Substitutions in an antibody Fv against a BFN domain-containing protein

The starting design was an Fv modelled against a BFN domain-containing protein from an Omnitrophica bacterium. All structures and binding outcomes here were predicted by computer, and none was measured.

Target sequence: MIELTLSKILIDENRADQVLVFREKKGTRLLPLVIGLPEAQSIQLRVREVDLPRPMTHDLMTNVIRDLDATIRNVVIDRMDHQTFYAKMNLKKSSGESVSVDARPSDCIAVALRAGVPIFAESKVMKMASVSSEGKGKND

Starting heavy chain (HC) and light chain (LC): VH: QVQLQESGPELVKPGASVKISCKASGYSYSFYDSSWVKQSNGKSLEWIGIIFTDDGTTNYNQKFKGKATLTVDQASSTAYMQLNSLTSEDSAVYYCVRTLFLLLGDPYWGQGTTLTVSS VL: DIVLTQSPSSIYASLGERVTLTCKASQDVFPWGNWFQQKPGKSPKTLIYRLSKLADGVPSRFSGGGSGQDYSLTISSLEFEDIGIYYCLQNRSLPWTFGGGTRLEIK

A model of the two together, with the target as the first chain:
Amino acid sequence: MIELTLSKILIDENRADQVLVFREKKGTRLLPLVIGLPEAQSIQLRVREVDLPRPMTHDLMTNVIRDLDATIRNVVIDRMDHQTFYAKMNLKKSSGESVSVDARPSDCIAVALRAGVPIFAESKVMKMASVSSEGKGKND
Amino acid sequence: QVQLQESGPELVKPGASVKISCKASGYSYSFYDSSWVKQSNGKSLEWIGIIFTDDGTTNYNQKFKGKATLTVDQASSTAYMQLNSLTSEDSAVYYCVRTLFLLLGDPYWGQGTTLTVSS
Amino acid sequence: DIVLTQSPSSIYASLGERVTLTCKASQDVFPWGNWFQQKPGKSPKTLIYRLSKLADGVPSRFSGGGSGQDYSLTISSLEFEDIGIYYCLQNRSLPWTFGGGTRLEIK
């Protein structure tokens, strides 16, 4: 698994599709993801550290997980099929039991950023879907 | 309606510089990037570089470092490419291309700017 | 740099014929393969991006497919308006590189 950091959020409210760009934490590859406007706005709110008086959907998800005595360990973008990305949210119950929940990458990312947990991609996803961010002429 | 309007044809002497403009309209300018392509002899295509309109960072094809300089003016939604120390080898058609983050979306091509470098 | 080789350099085909153009990459570019058309005296028009995605306003007779090293453009039924030069492009790695083009003519 390869750890990612969020590099860019591209939002245009007049478009249905928005773009997230992740960078390898220890590397130069970029992973672009196309997501919906509501999910992009939810992520942007967290990145800007905006506190709202009422929980939105991803805040509610975090609250439900906590109130069921579970913690979020990480999220993983684990496969791509027909250019659709799939993800897992990995939880740990208070009993010590591990649970893996299938979810959209956008929802996993929104929750992971709120919980402050690592975001990973499987090596095969990076091989299939990442782009190189640099040639050999850096600092130019 | 998306439009990319490049500046008109240029006839210049060797050793001069030229600045080609690309004015965009009909879309959210900072959402997209600006790429530039050289077409020689009506067929041979080379990518020159890209400028990210949101922060002005650039990435150049090594072949064009020192030859081309890319800038943007966000207020006028206009990208610029300056070509320096012109030779007859620089005679070509130059396209600005609207790209979405390293071609995640479909590129939109300008009409082209013909550059003729003649002694 | 990733080298793109287009073959053949010219295709002569009849109206209504199925035509397939190929682009061979020196490295795997999946899914960052693209196709565009250039008619004489005109600017390029994008047909296919990300290997198989049809650009806006492009007729459904155009389709893209193949692998990361051998990818293709197919015209299911050739029309007169399809005359022109077709180029492949990869954007997997910088610098982005183009194929040499395939000229399509109607016999």

Numbering runs sequentially along each chain, without an antibody scheme. In CDR-H3, HC Leu100, Phe101 and Leu104 covered a hydrophobic patch on the target's strands, made of Val19, Val21, Leu30, Pro32 and Val34. HC Phe31 lay along target Leu10, Ile11, Asp12 and Arg15, while HC Tyr32 hydrogen-bonded to that arginine and HC Asp54 formed a salt bridge with target Lys8. LC Phe30, Trp32, Arg92 and Leu94 followed the target's helix and loop from Lys127 to Glu134. Each variant was built on the best design so far, the incumbent, and compared with it.

1. HC Phe101 to Tyr was predicted to bind worse. The phenylalanine had rested against target Val21, Leu30 and Pro32, and the variant could not be placed reliably. A hydroxyl may be costly among these nonpolar side chains, which offer it no hydrogen bond.

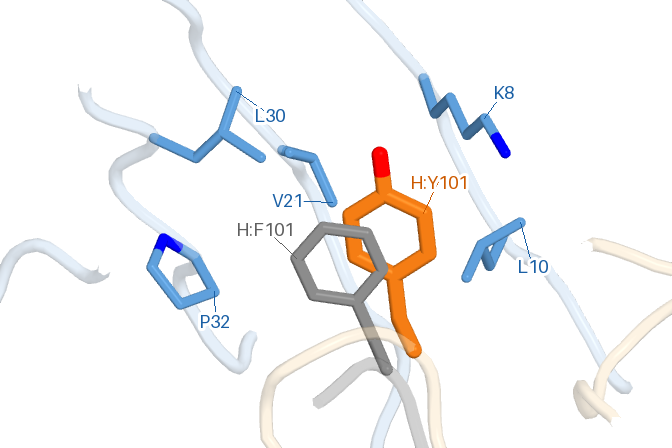
HC Phe101 to Tyr, with the old side chain in gray, the new one in orange, and target Lys8, Leu10, Val21, Leu30 and Pro32 in blue. Throughout, dashed lines are the polar contacts of just the one model drawn; a bond that most other predictions lack is treated as absent in the text.

2. HC Phe52 to Tyr with HC Phe101 to Val performed about the same as the incumbent in silico and was not kept. Phe52 had only grazed target Lys8, while Phe101 sat in the hydrophobic patch. The new pose was uncertain, so contacts cannot explain the tie. Valine may preserve enough nonpolar character, or Tyr52 may have offset a loss.

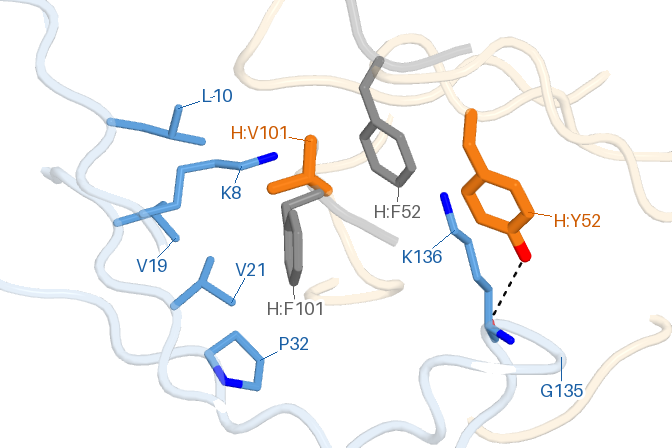
HC Phe101 to Val and HC Phe52 to Tyr, with target residues including Lys8, Val21 and Pro32.

3. HC Leu100 to Trp plus LC Arg50 to Pro underperformed in silico. Leu100 had touched target Val19, and the backbone of Arg50 had hydrogen-bonded to target Gln83. No dependable pose emerged. Tryptophan could crowd the patch and proline could distort CDR-L2, but the effects cannot be separated.

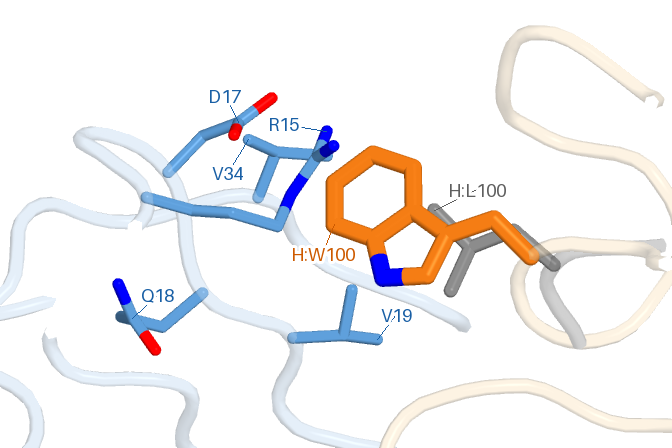
HC Leu100 to Trp, with target Arg15, Asp17, Gln18, Val19 and Val34.

4. With HC Phe31 to Asp alone, predicted binding was worse. The ring had spanned target Leu10, Ile11, Asp12 and Arg15. Although the variant's placement was unclear, aspartate would plausibly give up that broad contact and bring a negative charge near target Asp12.

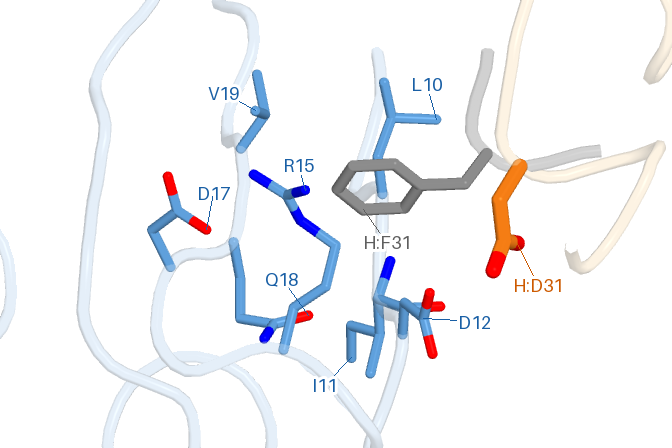
HC Phe31 to Asp, laid onto the earlier design's pose, with target residues including Leu10, Ile11, Asp12 and Arg15.

5. HC Ser28 to Thr and HC Leu104 to Pro together were predicted to bind worse. Ser28 had just brushed target Asp12, whereas Leu104 had covered target Val19, Pro32 and Val34. Proline is the likelier cause, since it shortens the side chain and constrains the loop, but it was not tested alone and the pose was unresolved.

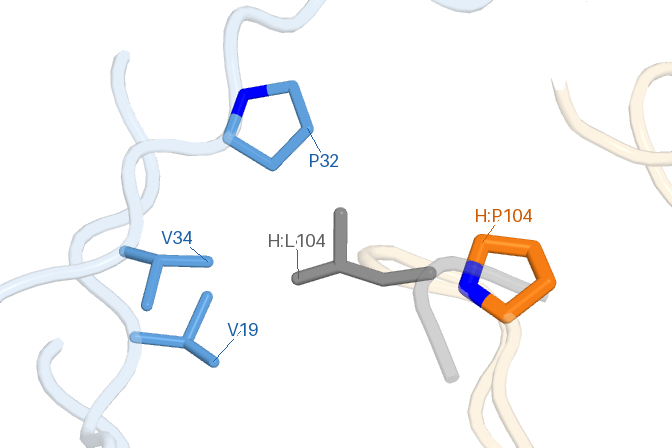
HC Leu104 to Pro, with target Val19, Pro32 and Val34.

6. Combining HC Tyr32 to Gln with LC Arg50 to Lys gave a variant that underperformed in silico. The original residues had hydrogen-bonded to target Arg15 and Gln83, respectively, and the model left the new contacts in doubt. Lysine could in principle keep a backbone bond, so glutamine's shorter reach is one possible explanation.

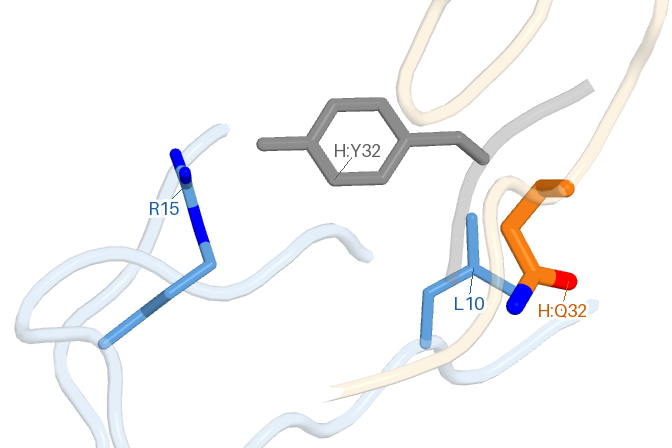
HC Tyr32 to Gln, laid onto the earlier design's pose, with target Leu10 and Arg15.

7. HC Phe101 to Met alongside HC Leu104 to Trp was also predicted to bind worse. Both original side chains had met target Pro32 and neighbouring parts of the patch. The replacements were hydrophobic too, yet yielded no convincing arrangement, which suggests that shape matters here as well as polarity.

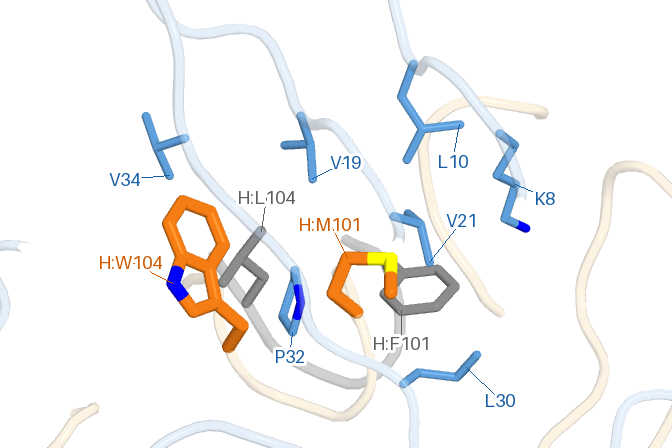
HC Phe101 to Met and HC Leu104 to Trp, with target residues including Val19, Val21, Leu30, Pro32 and Val34.

8. The variant carrying HC Leu104 to Tyr and LC Phe30 to Tyr underperformed in silico. Leu104 had occupied the patch and Phe30 had leaned on target Met128. Neither tyrosine could be located with confidence. As in variants 5 and 7, losing Leu104 accompanied the decline, though always with a second substitution.

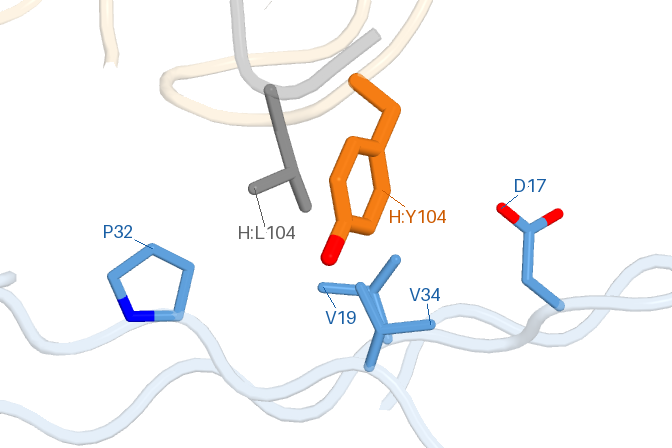
HC Leu104 to Tyr, with target Asp17, Val19, Pro32 and Val34.

9. HC Phe31 to Asp, now with LC Arg92 to Lys, was predicted to bind worse. Arg92 had hydrogen-bonded to the backbone of target Lys127 and Ser132, and the variant's pose was unreliable. Since Asp31 had been unfavorable alone, this result said little about the lysine.

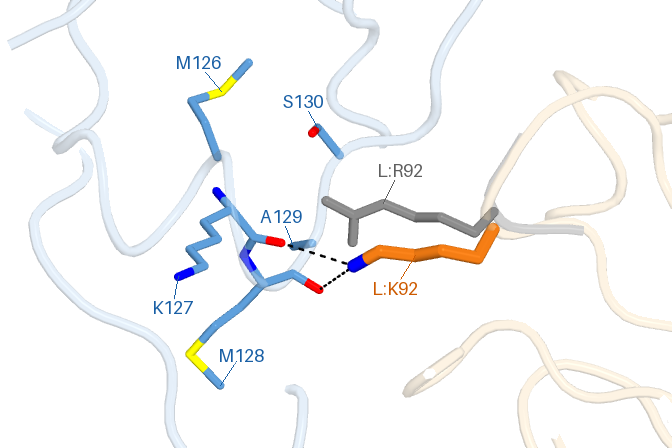
LC Arg92 to Lys, with target Met126, Lys127, Met128, Ala129 and Ser130.

10. On its own, HC Leu100 to Gln underperformed in silico. The leucine had made nonpolar contact with target Val19, and the model did not settle on a position for the variant. An amide is probably a poor partner for valine. Taken with variant 3, this hints at a preference for a medium-sized aliphatic residue.

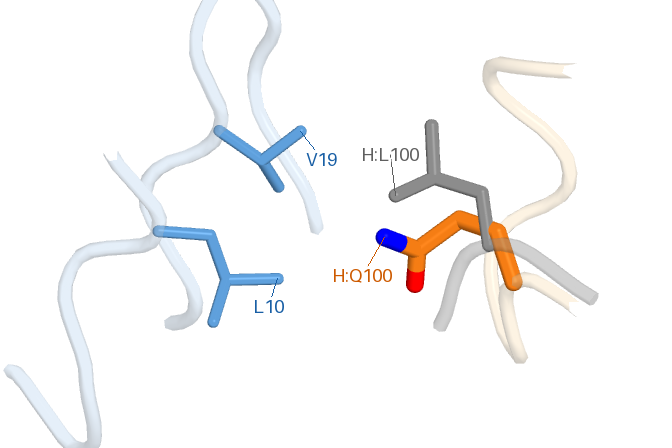
HC Leu100 to Gln, with target Leu10 and Val19.

11. HC Gly105 to Arg with LC Pro31 to Tyr was predicted to bind far better and became the incumbent. Gly105 had made no stable contact, while the arginine formed a salt bridge with target Asp17, despite lying near the like-charged target Arg15. Pro31 had scarcely reached target Met128, while the tyrosine rested against target Met80, Gln83 and Ala129.

CDR-H3 also resettled. HC Phe101 picked up target Lys8 and Leu10, HC Leu103 took over target Pro32 from Phe101 and Leu104, and Leu104 left target Val19. Both substitutions put long side chains at underused positions, which may explain the gain, but neither can be credited alone.

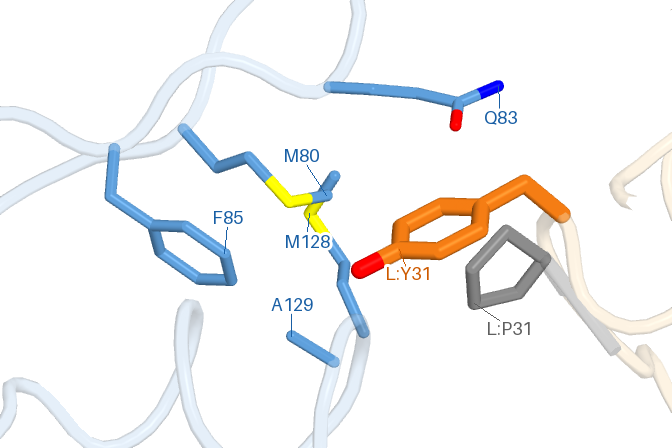
LC Pro31 to Tyr, with target Met80, Gln83, Phe85, Met128 and Ala129.

12. HC Phe31 to Tyr plus HC Asp106 to Asn underperformed the new incumbent in silico. Tyr31 stayed against target Leu10, Ile11 and Asp12 and added a hydrogen bond to the Leu10 backbone, but lost target Arg15. Asn106 gave up the aspartate's salt bridge to that arginine, and HC Tyr32 lost its hydrogen bond to it too. New contacts from HC Leu103 and LC Trp32 apparently did not make up for releasing Arg15.

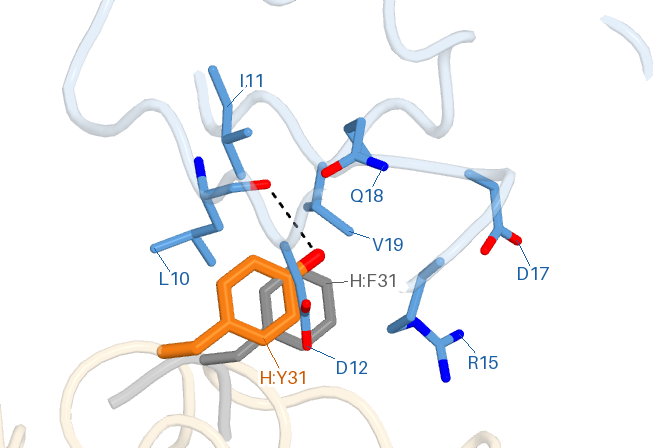
HC Phe31 to Tyr, with target residues including Leu10, Ile11, Asp12 and Arg15.

13. For HC Phe101 to Asn with HC Leu103 to Ile, predicted binding was far worse. Phe101 had been touching target Lys8, Leu10, Val21 and Leu30, and Leu103 had held target Pro32. No trustworthy pose remained. A small amide in a largely nonpolar site is the more obvious suspect, though isoleucine's branching could have contributed.

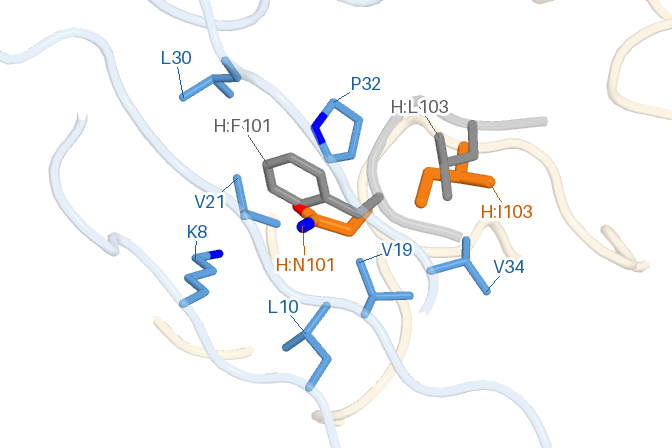
HC Phe101 to Asn and HC Leu103 to Ile, with target residues including Lys8, Leu10, Val21, Leu30 and Pro32.

14. LC Arg92 to Lys, this time alone, outperformed the incumbent in silico and was carried forward. Both residues hydrogen-bonded to the backbone of target Lys127 and Ser130 and made a main-chain bond with target Ser132, so the contacts do not explain the gain. The same substitution had appeared in variant 9, where Asp31 or the different background may have hidden its value.

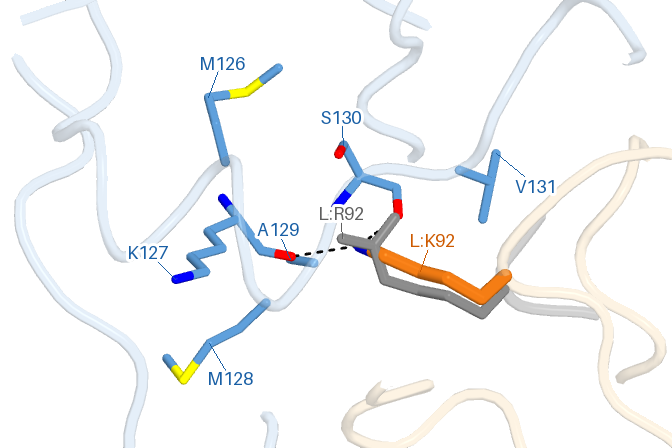
LC Arg92 to Lys, with target Met126 through Val131.

15. HC Thr57 to Glu with LC Phe30 to Tyr was predicted to bind better and was kept. Thr57 had no lasting contact, whereas the glutamate reached target Arg23 to form a salt bridge. Tyr30 lay against target Lys127 and Met128, as the phenylalanine had. Elsewhere, HC Phe52 replaced Phe101 at target Lys8, HC Phe101 and Leu104 regained target Pro32 and Val19 respectively, and HC Leu102 and Leu103 lost contacts. The salt bridge is the most evident explanation, but it was not isolated.

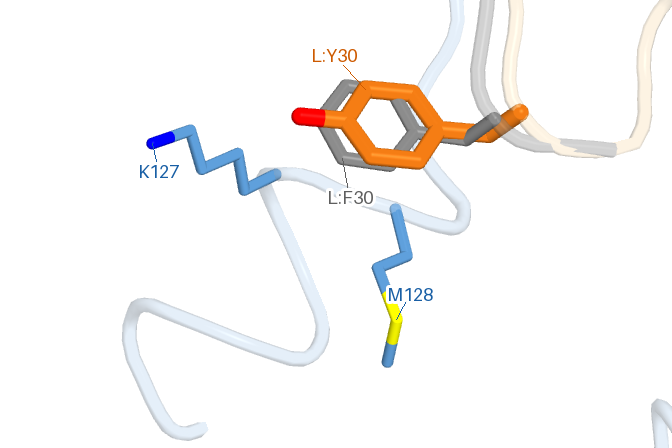
LC Phe30 to Tyr, with target Lys127 and Met128.

Variant 15 was the best design overall, with a confidently modelled interface and far better predicted binding than the start. It carried HC Thr57 to Glu, HC Gly105 to Arg, LC Phe30 to Tyr, LC Pro31 to Tyr and LC Arg92 to Lys.

Final sequences: VH: QVQLQESGPELVKPGASVKISCKASGYSYSFYDSSWVKQSNGKSLEWIGIIFTDDGETNYNQKFKGKATLTVDQASSTAYMQLNSLTSEDSAVYYCVRTLFLLLRDPYWGQGTTLTVSS VL: DIVLTQSPSSIYASLGERVTLTCKASQDVYYWGNWFQQKPGKSPKTLIYRLSKLADGVPSRFSGGGSGQDYSLTISSLEFEDIGIYYCLQNKSLPWTFGGGTRLEIK

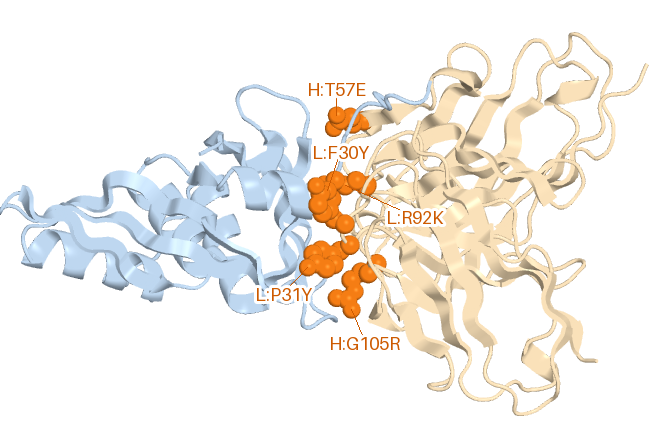
The whole final complex, with the target in pale blue, the binder in pale orange, and side chains that differ from the start as orange spheres.

For this target, the predictions favor a nonpolar centre over Val19, Val21, Leu30 and Pro32, supplied by HC Leu100, Phe101 and Leu104. Valine at HC 101 may be tolerated, though that rests on a paired variant with an uncertain pose. Around the centre, they favor complementary charges: HC Asp54 and Asp55 for target Lys8, HC Glu57 for target Arg23, HC Arg105 for target Asp17, and HC Asp106, supported by Tyr32, for target Arg15.

They also favor aromatic rings at HC 31 beside the target's Ile11 loop, and at LC 30, 31 and 32 against the target's helix and nearby surface, with lysine at LC 92 bonding to target backbone. The changes to avoid, on this computed evidence, are polar side chains at HC 100 and 101, aspartate at HC 31, and probably proline or large aromatics at HC 104 and anything that releases target Arg15.